# Shaping a nanobody against an IS110 family transposase

A protein surface that mixes exposed backbone, polar side chains and aromatic rings poses a problem of fit. Its partner must replace the hydrogen bonds that water supplies and cover the nonpolar patches without crowding them. Here that surface belongs to a Staphylococcus IS110 family transposase, possibly a single domain of it, and the binder is a nanobody (VHH). Every structure and binding effect below is a prediction from modelled interfaces, not a measurement.

Target sequence: MNYLGVDISKRSSVVAHYHNDQFQREFTIQNNKNGYNYLLKYLNDLDYLQIIFESTGIYSRGMTRFCRINQINYIEMNPLEAKFRT

Starting nanobody: QVQLVESGGGLVQAGGSLRLSCAASGFAVSTASVYWYRQAPGKEREWVAAILFHSGSLRYADSVKGRFTISRDNAKNTVYLQMNSLKPEDTAVYYCNVDYQYSDGSVTDYWGQGTQVTVSA

Folding the sequences together gives this model.
């Protein structure tokens, strides 16, 4: 089971990858075509993938579109849900 | 222009220690997350340790926690892996790796050539 936790900011996003609860890698992408292309390449070989991110209004729309277009399972947490999980 | 060169590998008896070095050029190690991976013969490459730029955190695979320590020397532009209490299972080629982000948002993975570590019983 592969999980990506994504911290979405205005121009960039920090991606943390875990596999079976073990840290694998953390990296930053720009919130642009090149950044999402790198992310797609990174995810290509991962099975049982889920992406998790907090809804940040207009800044999270790109990640939502990315997941829908590429048929990736995702959870978009509202700010209240993210607060209770800390 | 970005290059990573590993060194410090060798033959050591079980229970021994080695320090690996990853010398970087073309970027400052202080501005990147740097990873150590290893690959044993016939096995897939596995992650070992990381020093993360964004959080400043040190991360370790469960198999090496308490035995290995990652560190960075910014003046020498070098990342180290101190390996203590070595076991035969630690025998592998060790690689350092970085994700380098260009100004246009493209990302390229760079790998060193690797350094062999052999732990005899």
């Amino acid at each position: 089971m592969n999980y990506l936790g994504v911290d979405i900011s205005k121009r960039s996003s920090v991606v943390a990858h875990y596999h079976n609860d073990q840290f694998q890698r953390e990296f930053t992408i720009q919130n642009n075509k090149n950044g999402y292309n790198y992310l797609l390449k990174y995810l290509n070989d991962l099975d049982y993938l889920q992406i998790i991110f907090e809804s940040t209004g207009i800044y999270s729309r790109g990640m939502t579109r990315f997941c829908r277009i590429n048929q990736i399972n995702y959870i978009e947490m509202n700010p209240l849900e993210a607060k209770f999980r800390t | 222009q970005v290059q990573l060169v590993e060194s410090g590998g060798g033959l050591v008896q079980a229970g021994g220690s080695l320090r690996l070095s990853c010398a970087a050029s073309g970027f400052a190690v202080s501005t990147a997350s740097v990873y150590w991976y290893r690959q044993a013969p016939g096995k897939e490459r596995e992650w070992v340790a990381a020093i993360l730029f964004h959080s400043g955190s040190l991360r370790y695979a469960d198999s090496v926690k308490g035995r290995f320590t990652i560190s960075r020397d910014n003046a020498k532009n070098t990342v180290y892996l101190q390996m203590n209490s070595l076991k035969p299972e630690d025998t592998a080629v060790y690689y350092c790796n970085v994700d380098y982000q260009y100004s246009d948002g493209s990302v390229t993975d760079y790998w060193g050539q690797g350094t062999q570590v052999t732990v005899s019983a």

Numbering runs sequentially along each chain and follows no antibody scheme. At the start, nanobody W47, L52 and R59 lie against target F23, while nanobody Y37, N97 and D99 engage target R25. Nanobody Y35 touches both target residues, and the CDR3 loop runs past target T28 and Q30 to the helix bearing N34 and Y38.

Each step mutates the nanobody and is compared with the working design, the best so far.

## CDR2 and the middle of CDR3

Step 1, H54Y + D104Y, ranks far lower than the starting design. H54 in CDR2 only grazes target V14, E26 and T28, while D104 in CDR3 hydrogen-bonds through its backbone to target N32 and N34. With tyrosine at both positions, no reliable binding pose emerges. Added bulk is a possible cause, but either mutation could be responsible.

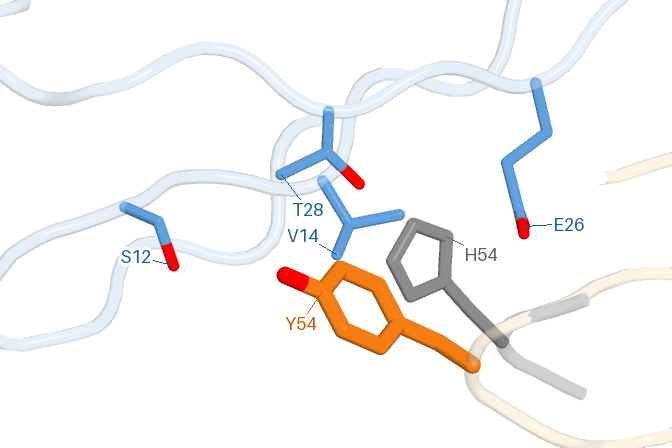
H54Y near target V14, E26 and T28, with the old side chain gray, the new one orange and target residues blue. In every panel, a dashed line is a polar contact in that particular model; the description keeps to bonds found in a majority of the models.

Step 2 tries R59L + D104N, and the ranking falls far below that of the start. The model cannot place this variant with confidence. Asparagine keeps roughly the shape of D104, whereas leucine shortens the CDR2 side chain lying against target F23 and removes its charge. Arginine suits aromatic faces, so its loss is a reasonable, though unproven, suspect.

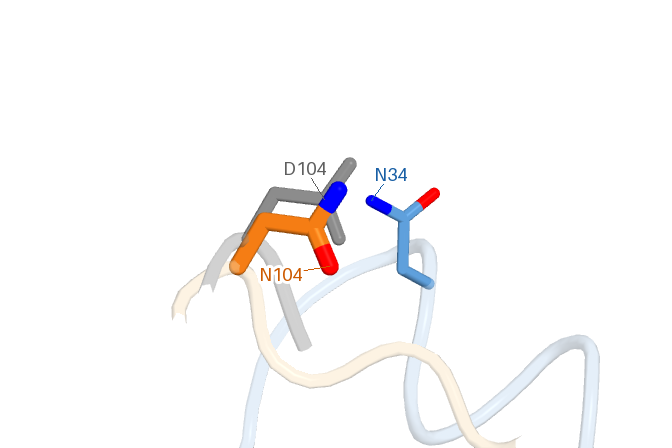
D104N beside target N34, with the variant overlaid on the earlier design's pose.

With S33N + S106V, step 3 ranks higher. In CDR1, S33 scarcely reaches target E26, but the longer asparagine hydrogen-bonds to that residue's backbone. In CDR3, valine rests against target N34 as serine did, offering more nonpolar surface. Either change could supply the gain, which comes despite nanobody Y35 losing contact with target F23. Both mutations enter the working design.

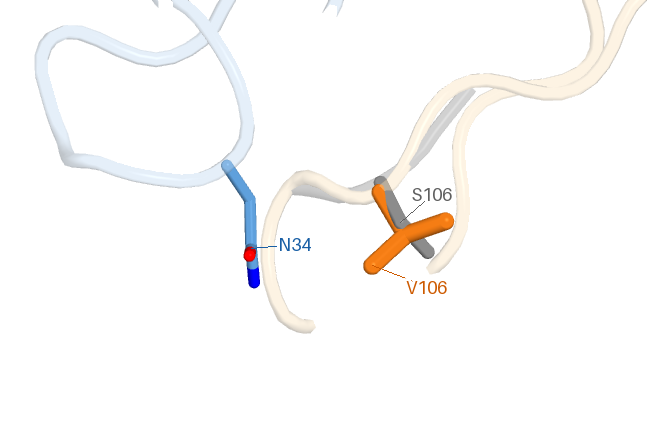
S106V beside target N34.

## Along the target's strand

Step 4, Y35L + V106I, ranks far lower. Y35 in CDR1 lies against target R25 and hydrogen-bonds to the backbone of E26, a bond that a leucine side chain cannot make. Isoleucine also enlarges the group touching target N34. No dependable pose remains to show which matters more.

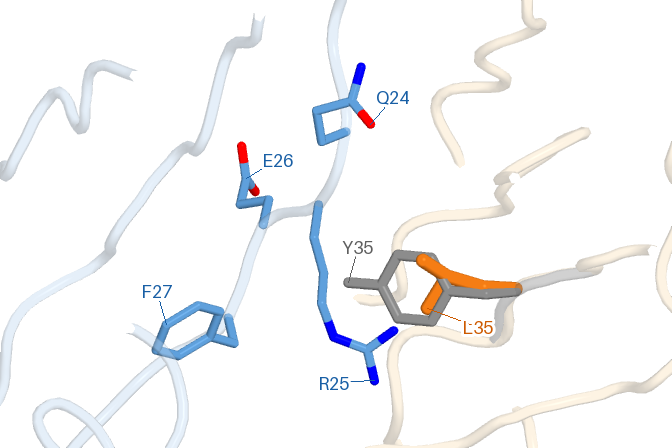
Y35L against target Q24 to F27, superimposed on the earlier design's pose.

D104Y + G105A puts step 5 far below the working design. Both original residues bind through their backbones, D104 to target N32 and N34 and G105 to target Q30, and the variant's position is uncertain. Glycine permits backbone angles that other residues resist, so alanine may distort the loop. Y104, however, now appears in a second much weaker-ranking variant.

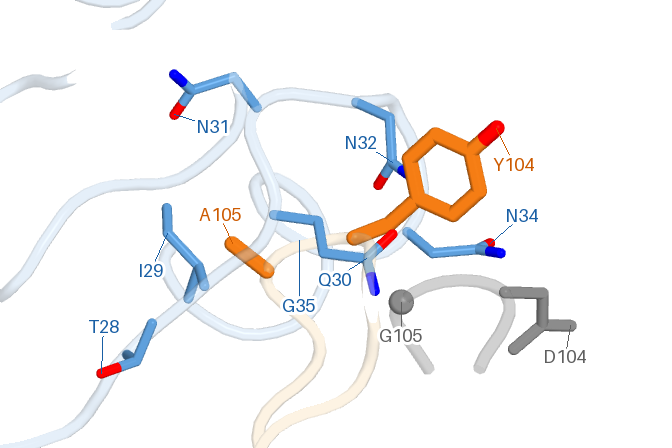
D104Y + G105A near target Q30, N32 and N34, shown on the earlier design's pose.

Step 6 combines D99P + D104N and ranks lower. In CDR3, proline still touches target R25 but gives up the salt bridge made by D99, while N104 keeps the backbone bonds to target N32 and N34. The lost charge pairing is the likelier explanation. Since N104 is compatible with a defined pose here, suspicion in step 2 shifts further toward R59L.

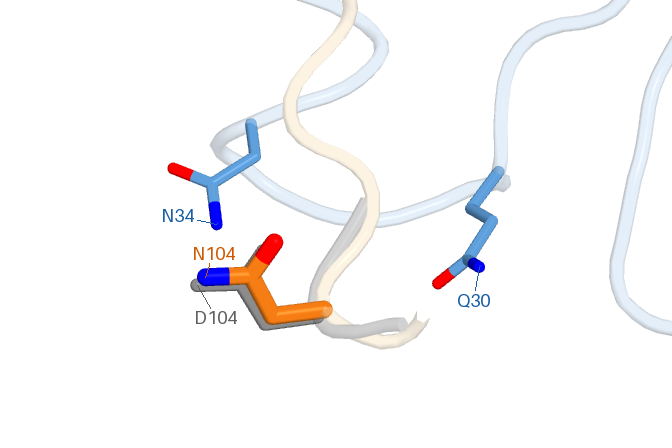
D104N near target Q30 and N34.

In step 7, L52K + G105V ranks far lower. L52 in CDR2 only brushes target E26 in the working design, and lysine might seem a natural partner for that acid. Yet no trustworthy pose supports such a pairing. The branched valine may strain the backbone through which G105 bonds to target Q30, so lysine cannot be judged separately.

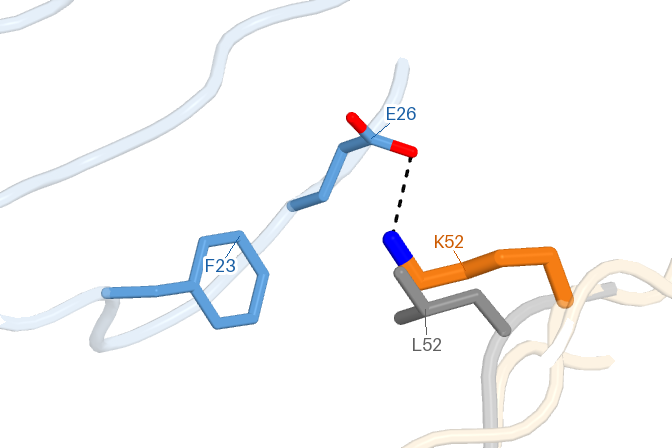
L52K near target F23 and E26.

The ranking is also far lower for step 8, Q101V + V106S. Q101 in CDR3 hydrogen-bonds to target Q30 and the backbone of T28, and valine has no polar group to take over. Serine reverses the earlier mutation beside target N34. The pose becomes unreliable, and the two effects cannot be untangled.

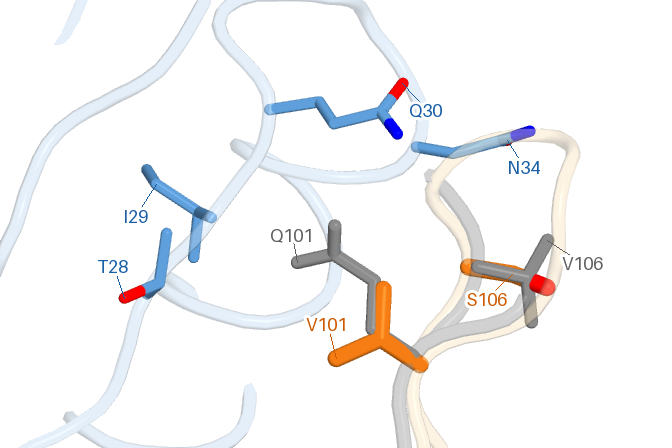
Q101V + V106S with target T28, I29, Q30 and N34.

Step 9, Y35W + G105D, ranks far lower, with no convincing placement on the target. Tryptophan retains an aromatic ring and a hydrogen-bond donor, but may be too broad for the place Y35 occupies against target R25 and E26. Aspartate replaces the glycine whose backbone meets target Q30. Every replacement of G105 so far accompanies a steep fall, though always with a second mutation.

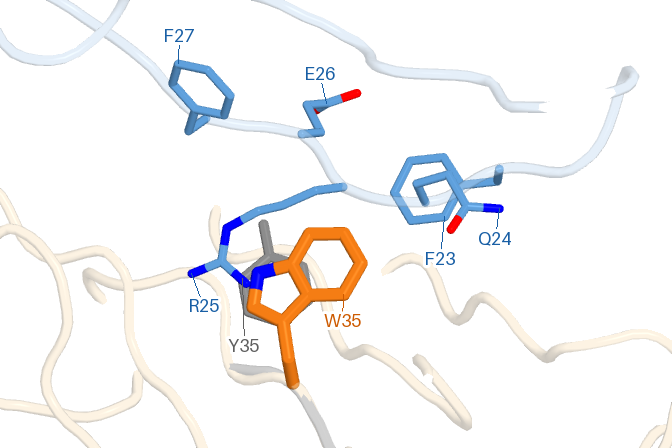
Y35W against target F23 to F27, overlaid on the earlier design's pose.

For step 10, V98Y + Q101T, the result is a far lower rank. V98 at the base of CDR3 hardly meets target R25, so a large ring there might disturb the nanobody's own packing. Threonine is polar but has less reach than Q101 toward target T28 and Q30. Without a settled pose, neither explanation can be confirmed.

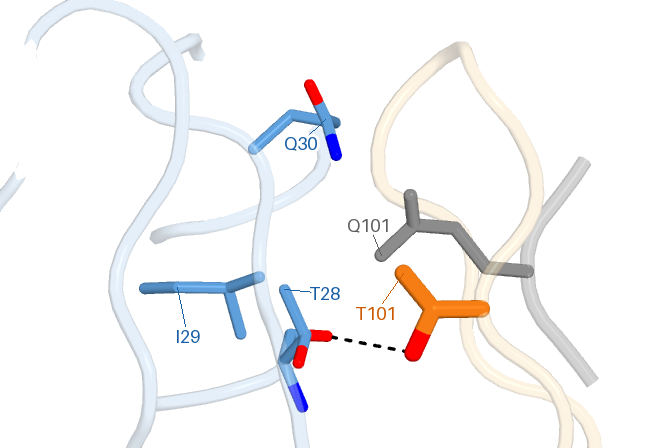
Q101T beside target T28, I29 and Q30.

Q101H + S103N leaves step 11 far below the working design. Histidine puts a rigid ring in place of the flexible amide that bonds to target T28 and Q30, and asparagine replaces a CDR3 serine whose backbone bonds to Q30. Both newcomers can form hydrogen bonds, yet the model finds no clear pose. Polarity alone does not appear to preserve the fit.

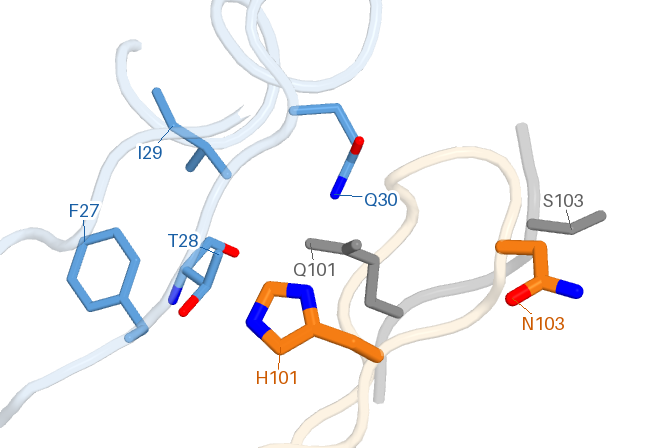
Q101H + S103N along target F27 to Q30.

## Around target R25 and the helix

Step 12 introduces N97W + V107F and ranks far lower. In CDR3, N97 hydrogen-bonds to target R25 and V107 sits against target Y38. Aromatic rings can pair well with arginine and tyrosine, but only given room. The loss of a credible pose may reflect crowding at either position, or the missing asparagine bond.

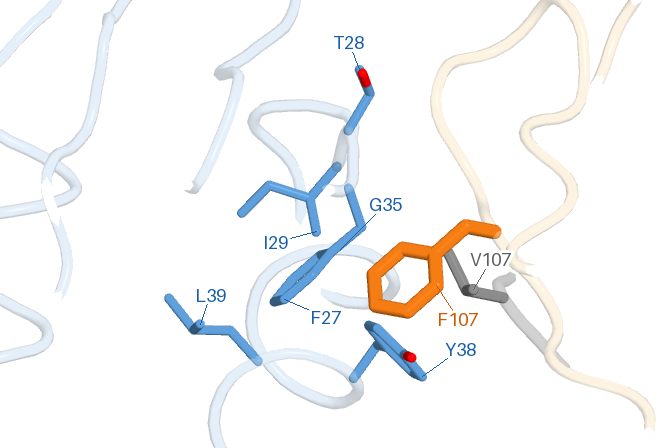
V107F near target F27, G35 and Y38, superimposed on the earlier design's pose.

With Y35I + V98T, step 13 ranks far lower and leaves the binding geometry unresolved. Threonine closely matches the shape of V98, which is marginal to target R25, although it adds polarity. Isoleucine removes both the ring against R25 and the side-chain donor for the backbone of target E26. Its resemblance to leucine in step 4 points tentatively to position 35.

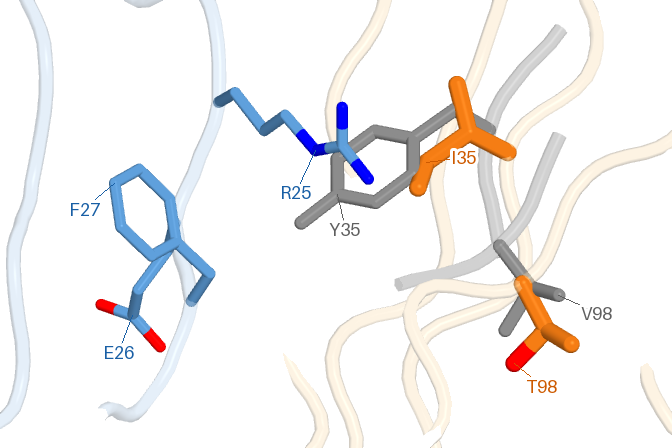
Y35I + V98T near target R25, E26 and F27.

Step 14, Y35H + D109M, ranks higher. Histidine keeps tyrosine's contact with target R25 and its bond to the E26 backbone, suggesting that a compact polar ring suits this position. At the end of CDR3, methionine gives up D109's salt bridge to target R25 and its contacts with Y38, and instead lies against R25 and Y42. Nonpolar packing may compensate because nanobody D99 remains to pair with the arginine.

Elsewhere, nanobody W47 gains contact with target Q24, R59 hydrogen-bonds to target Y18, and D99 meets target F27. The credit belongs to the pair of mutations, and both are carried forward.

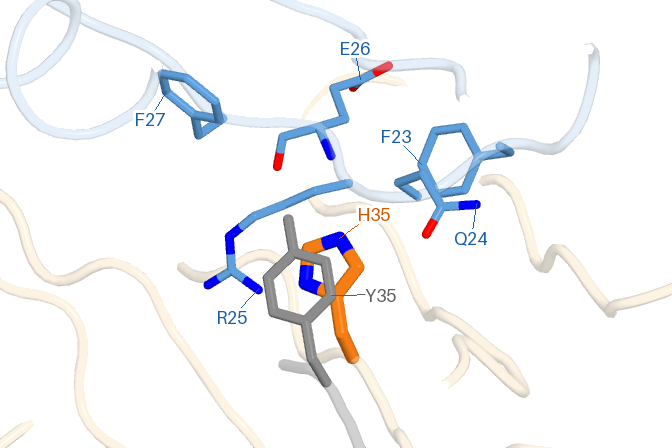
Y35H against target F23 to F27.

## The rim and core of the interface

H54P + T108V ranks far lower in step 15. H54 now hydrogen-bonds to target T28, which proline's side chain cannot do, and proline may also bend CDR2. T108 in CDR3 has no stable contact with the target. The variant lacks a reliable pose, with H54P the more obvious suspect.

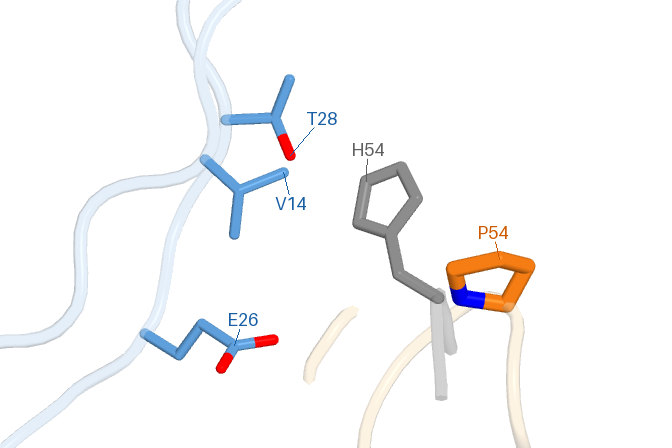
H54P near target V14, E26 and T28, shown on the earlier design's pose.

Step 16, S103M + D104I, likewise ranks far lower. The original residues use their backbones, S103 to bind target Q30 and D104 to bind target N32 and N34. Larger hydrophobic side chains could in principle keep those bonds, but no well-defined complex results. They may alter the loop's shape or sit poorly among the target's amides.

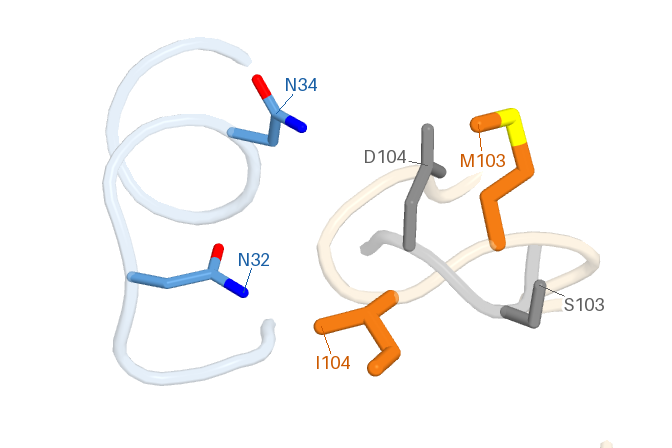
S103M + D104I near target N32 and N34.

In step 17, F53V + D104G ranks higher. Neither residue at position 53 in CDR2 touches the target consistently, and glycine keeps the backbone bonds to target N32 and N34, which evidently need no side chain. Nanobody H35 gains contact with target F23 and H54 with target V14, while S103 loses its bond to target Q30. The loops may settle more comfortably, though the contacts do not single out either mutation. Both join the working design.

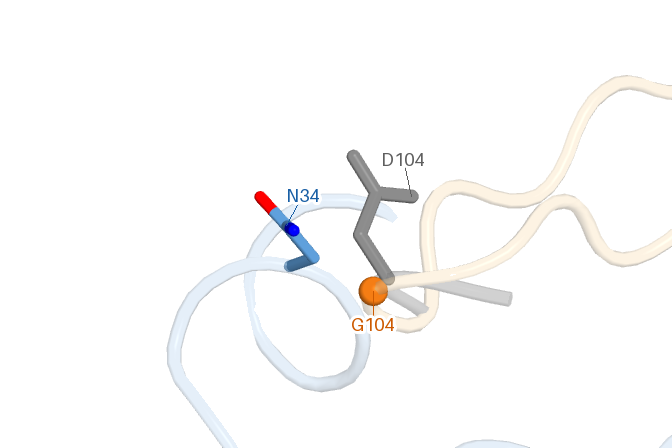
D104G beside target N34.

Step 18, Q101T + T108R, ranks about the same. Threonine only skims target T28 and Q30, losing glutamine's hydrogen bonds, and arginine at 108 finds no lasting partner. The backbone of nanobody G105 gains a bond to target Q30, which may offset the loss. Q101 is thus replaceable in this setting, casting more suspicion on V98Y in step 10. The working design stays unchanged.

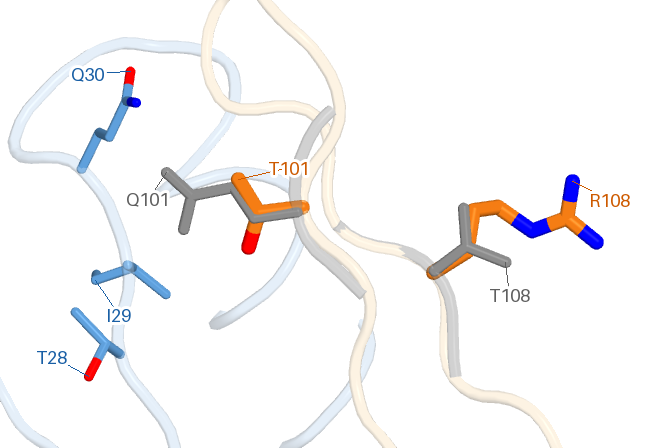
Q101T + T108R with target T28, I29 and Q30.

Step 19 tests L52F + D99W, which ranks far lower. L52 lies against target F23 and E26, while D99 forms a salt bridge with target R25, touches F27 and Y38, and hydrogen-bonds to Y38. Both replacements add bulk, and tryptophan removes the remaining acid paired with R25. The model cannot dock this variant with confidence, consistent with the cost suggested for losing D99 in step 6.

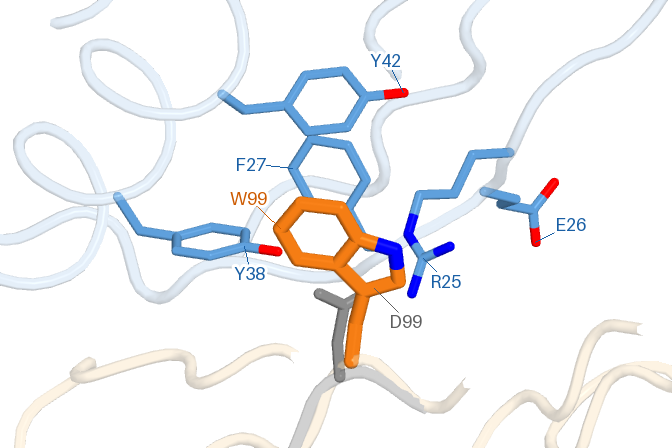
D99W among target R25, F27, Y38 and Y42, overlaid on the earlier design's pose.

## What the target wants from a binder

The best design comes from step 17 and carries S33N + Y35H + F53V + D104G + S106V + D109M. It ranks far higher than the start, although its predicted interface is only moderately confident.

Final nanobody: QVQLVESGGGLVQAGGSLRLSCAASGFAVSTANVHWYRQAPGKEREWVAAILVHSGSLRYADSVKGRFTISRDNAKNTVYLQMNSLKPEDTAVYYCNVDYQYSGGVVTMYWGQGTQVTVSA

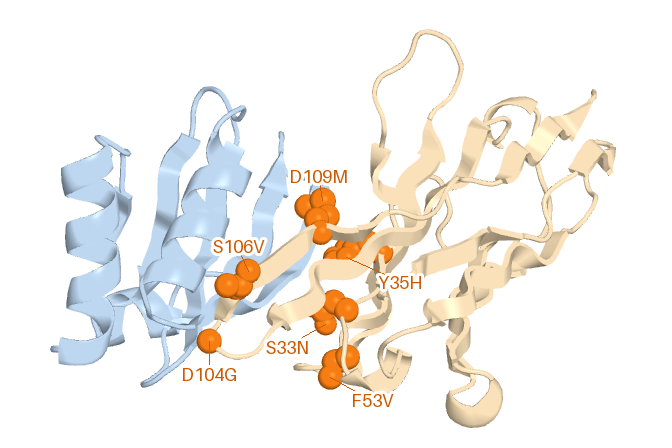
The whole final complex, with the target pale blue, the nanobody pale orange and side chains that differ from the start as orange spheres.

Because the mutations come in pairs, preferences at single positions remain inferences. Around target R25, the predictions favor an acid at nanobody position 99, supported by hydrogen bonds from Y37 and N97, with a flexible, nonpolar methionine at 109 reaching target Y42. The backbone of target E26 is suited by an amide at 33 and a modest polar ring at 35. Target F23 is covered by nanobody H35, W47, L52 and R59.

Farther along the site, the predictions favor valines at 106 and 107 against target N34 and Y38, and glycines at 104 and 105 in a loop that meets the target through its backbone. Nanobody Q101 supplies hydrogen bonds to target T28 and Q30, but is not indispensable.

The changes to avoid, on these predictions, are removing the acid at 99, placing aliphatic residues or tryptophan at 35, replacing G105, putting proline at 54, and crowding CDR3 with large hydrophobic side chains.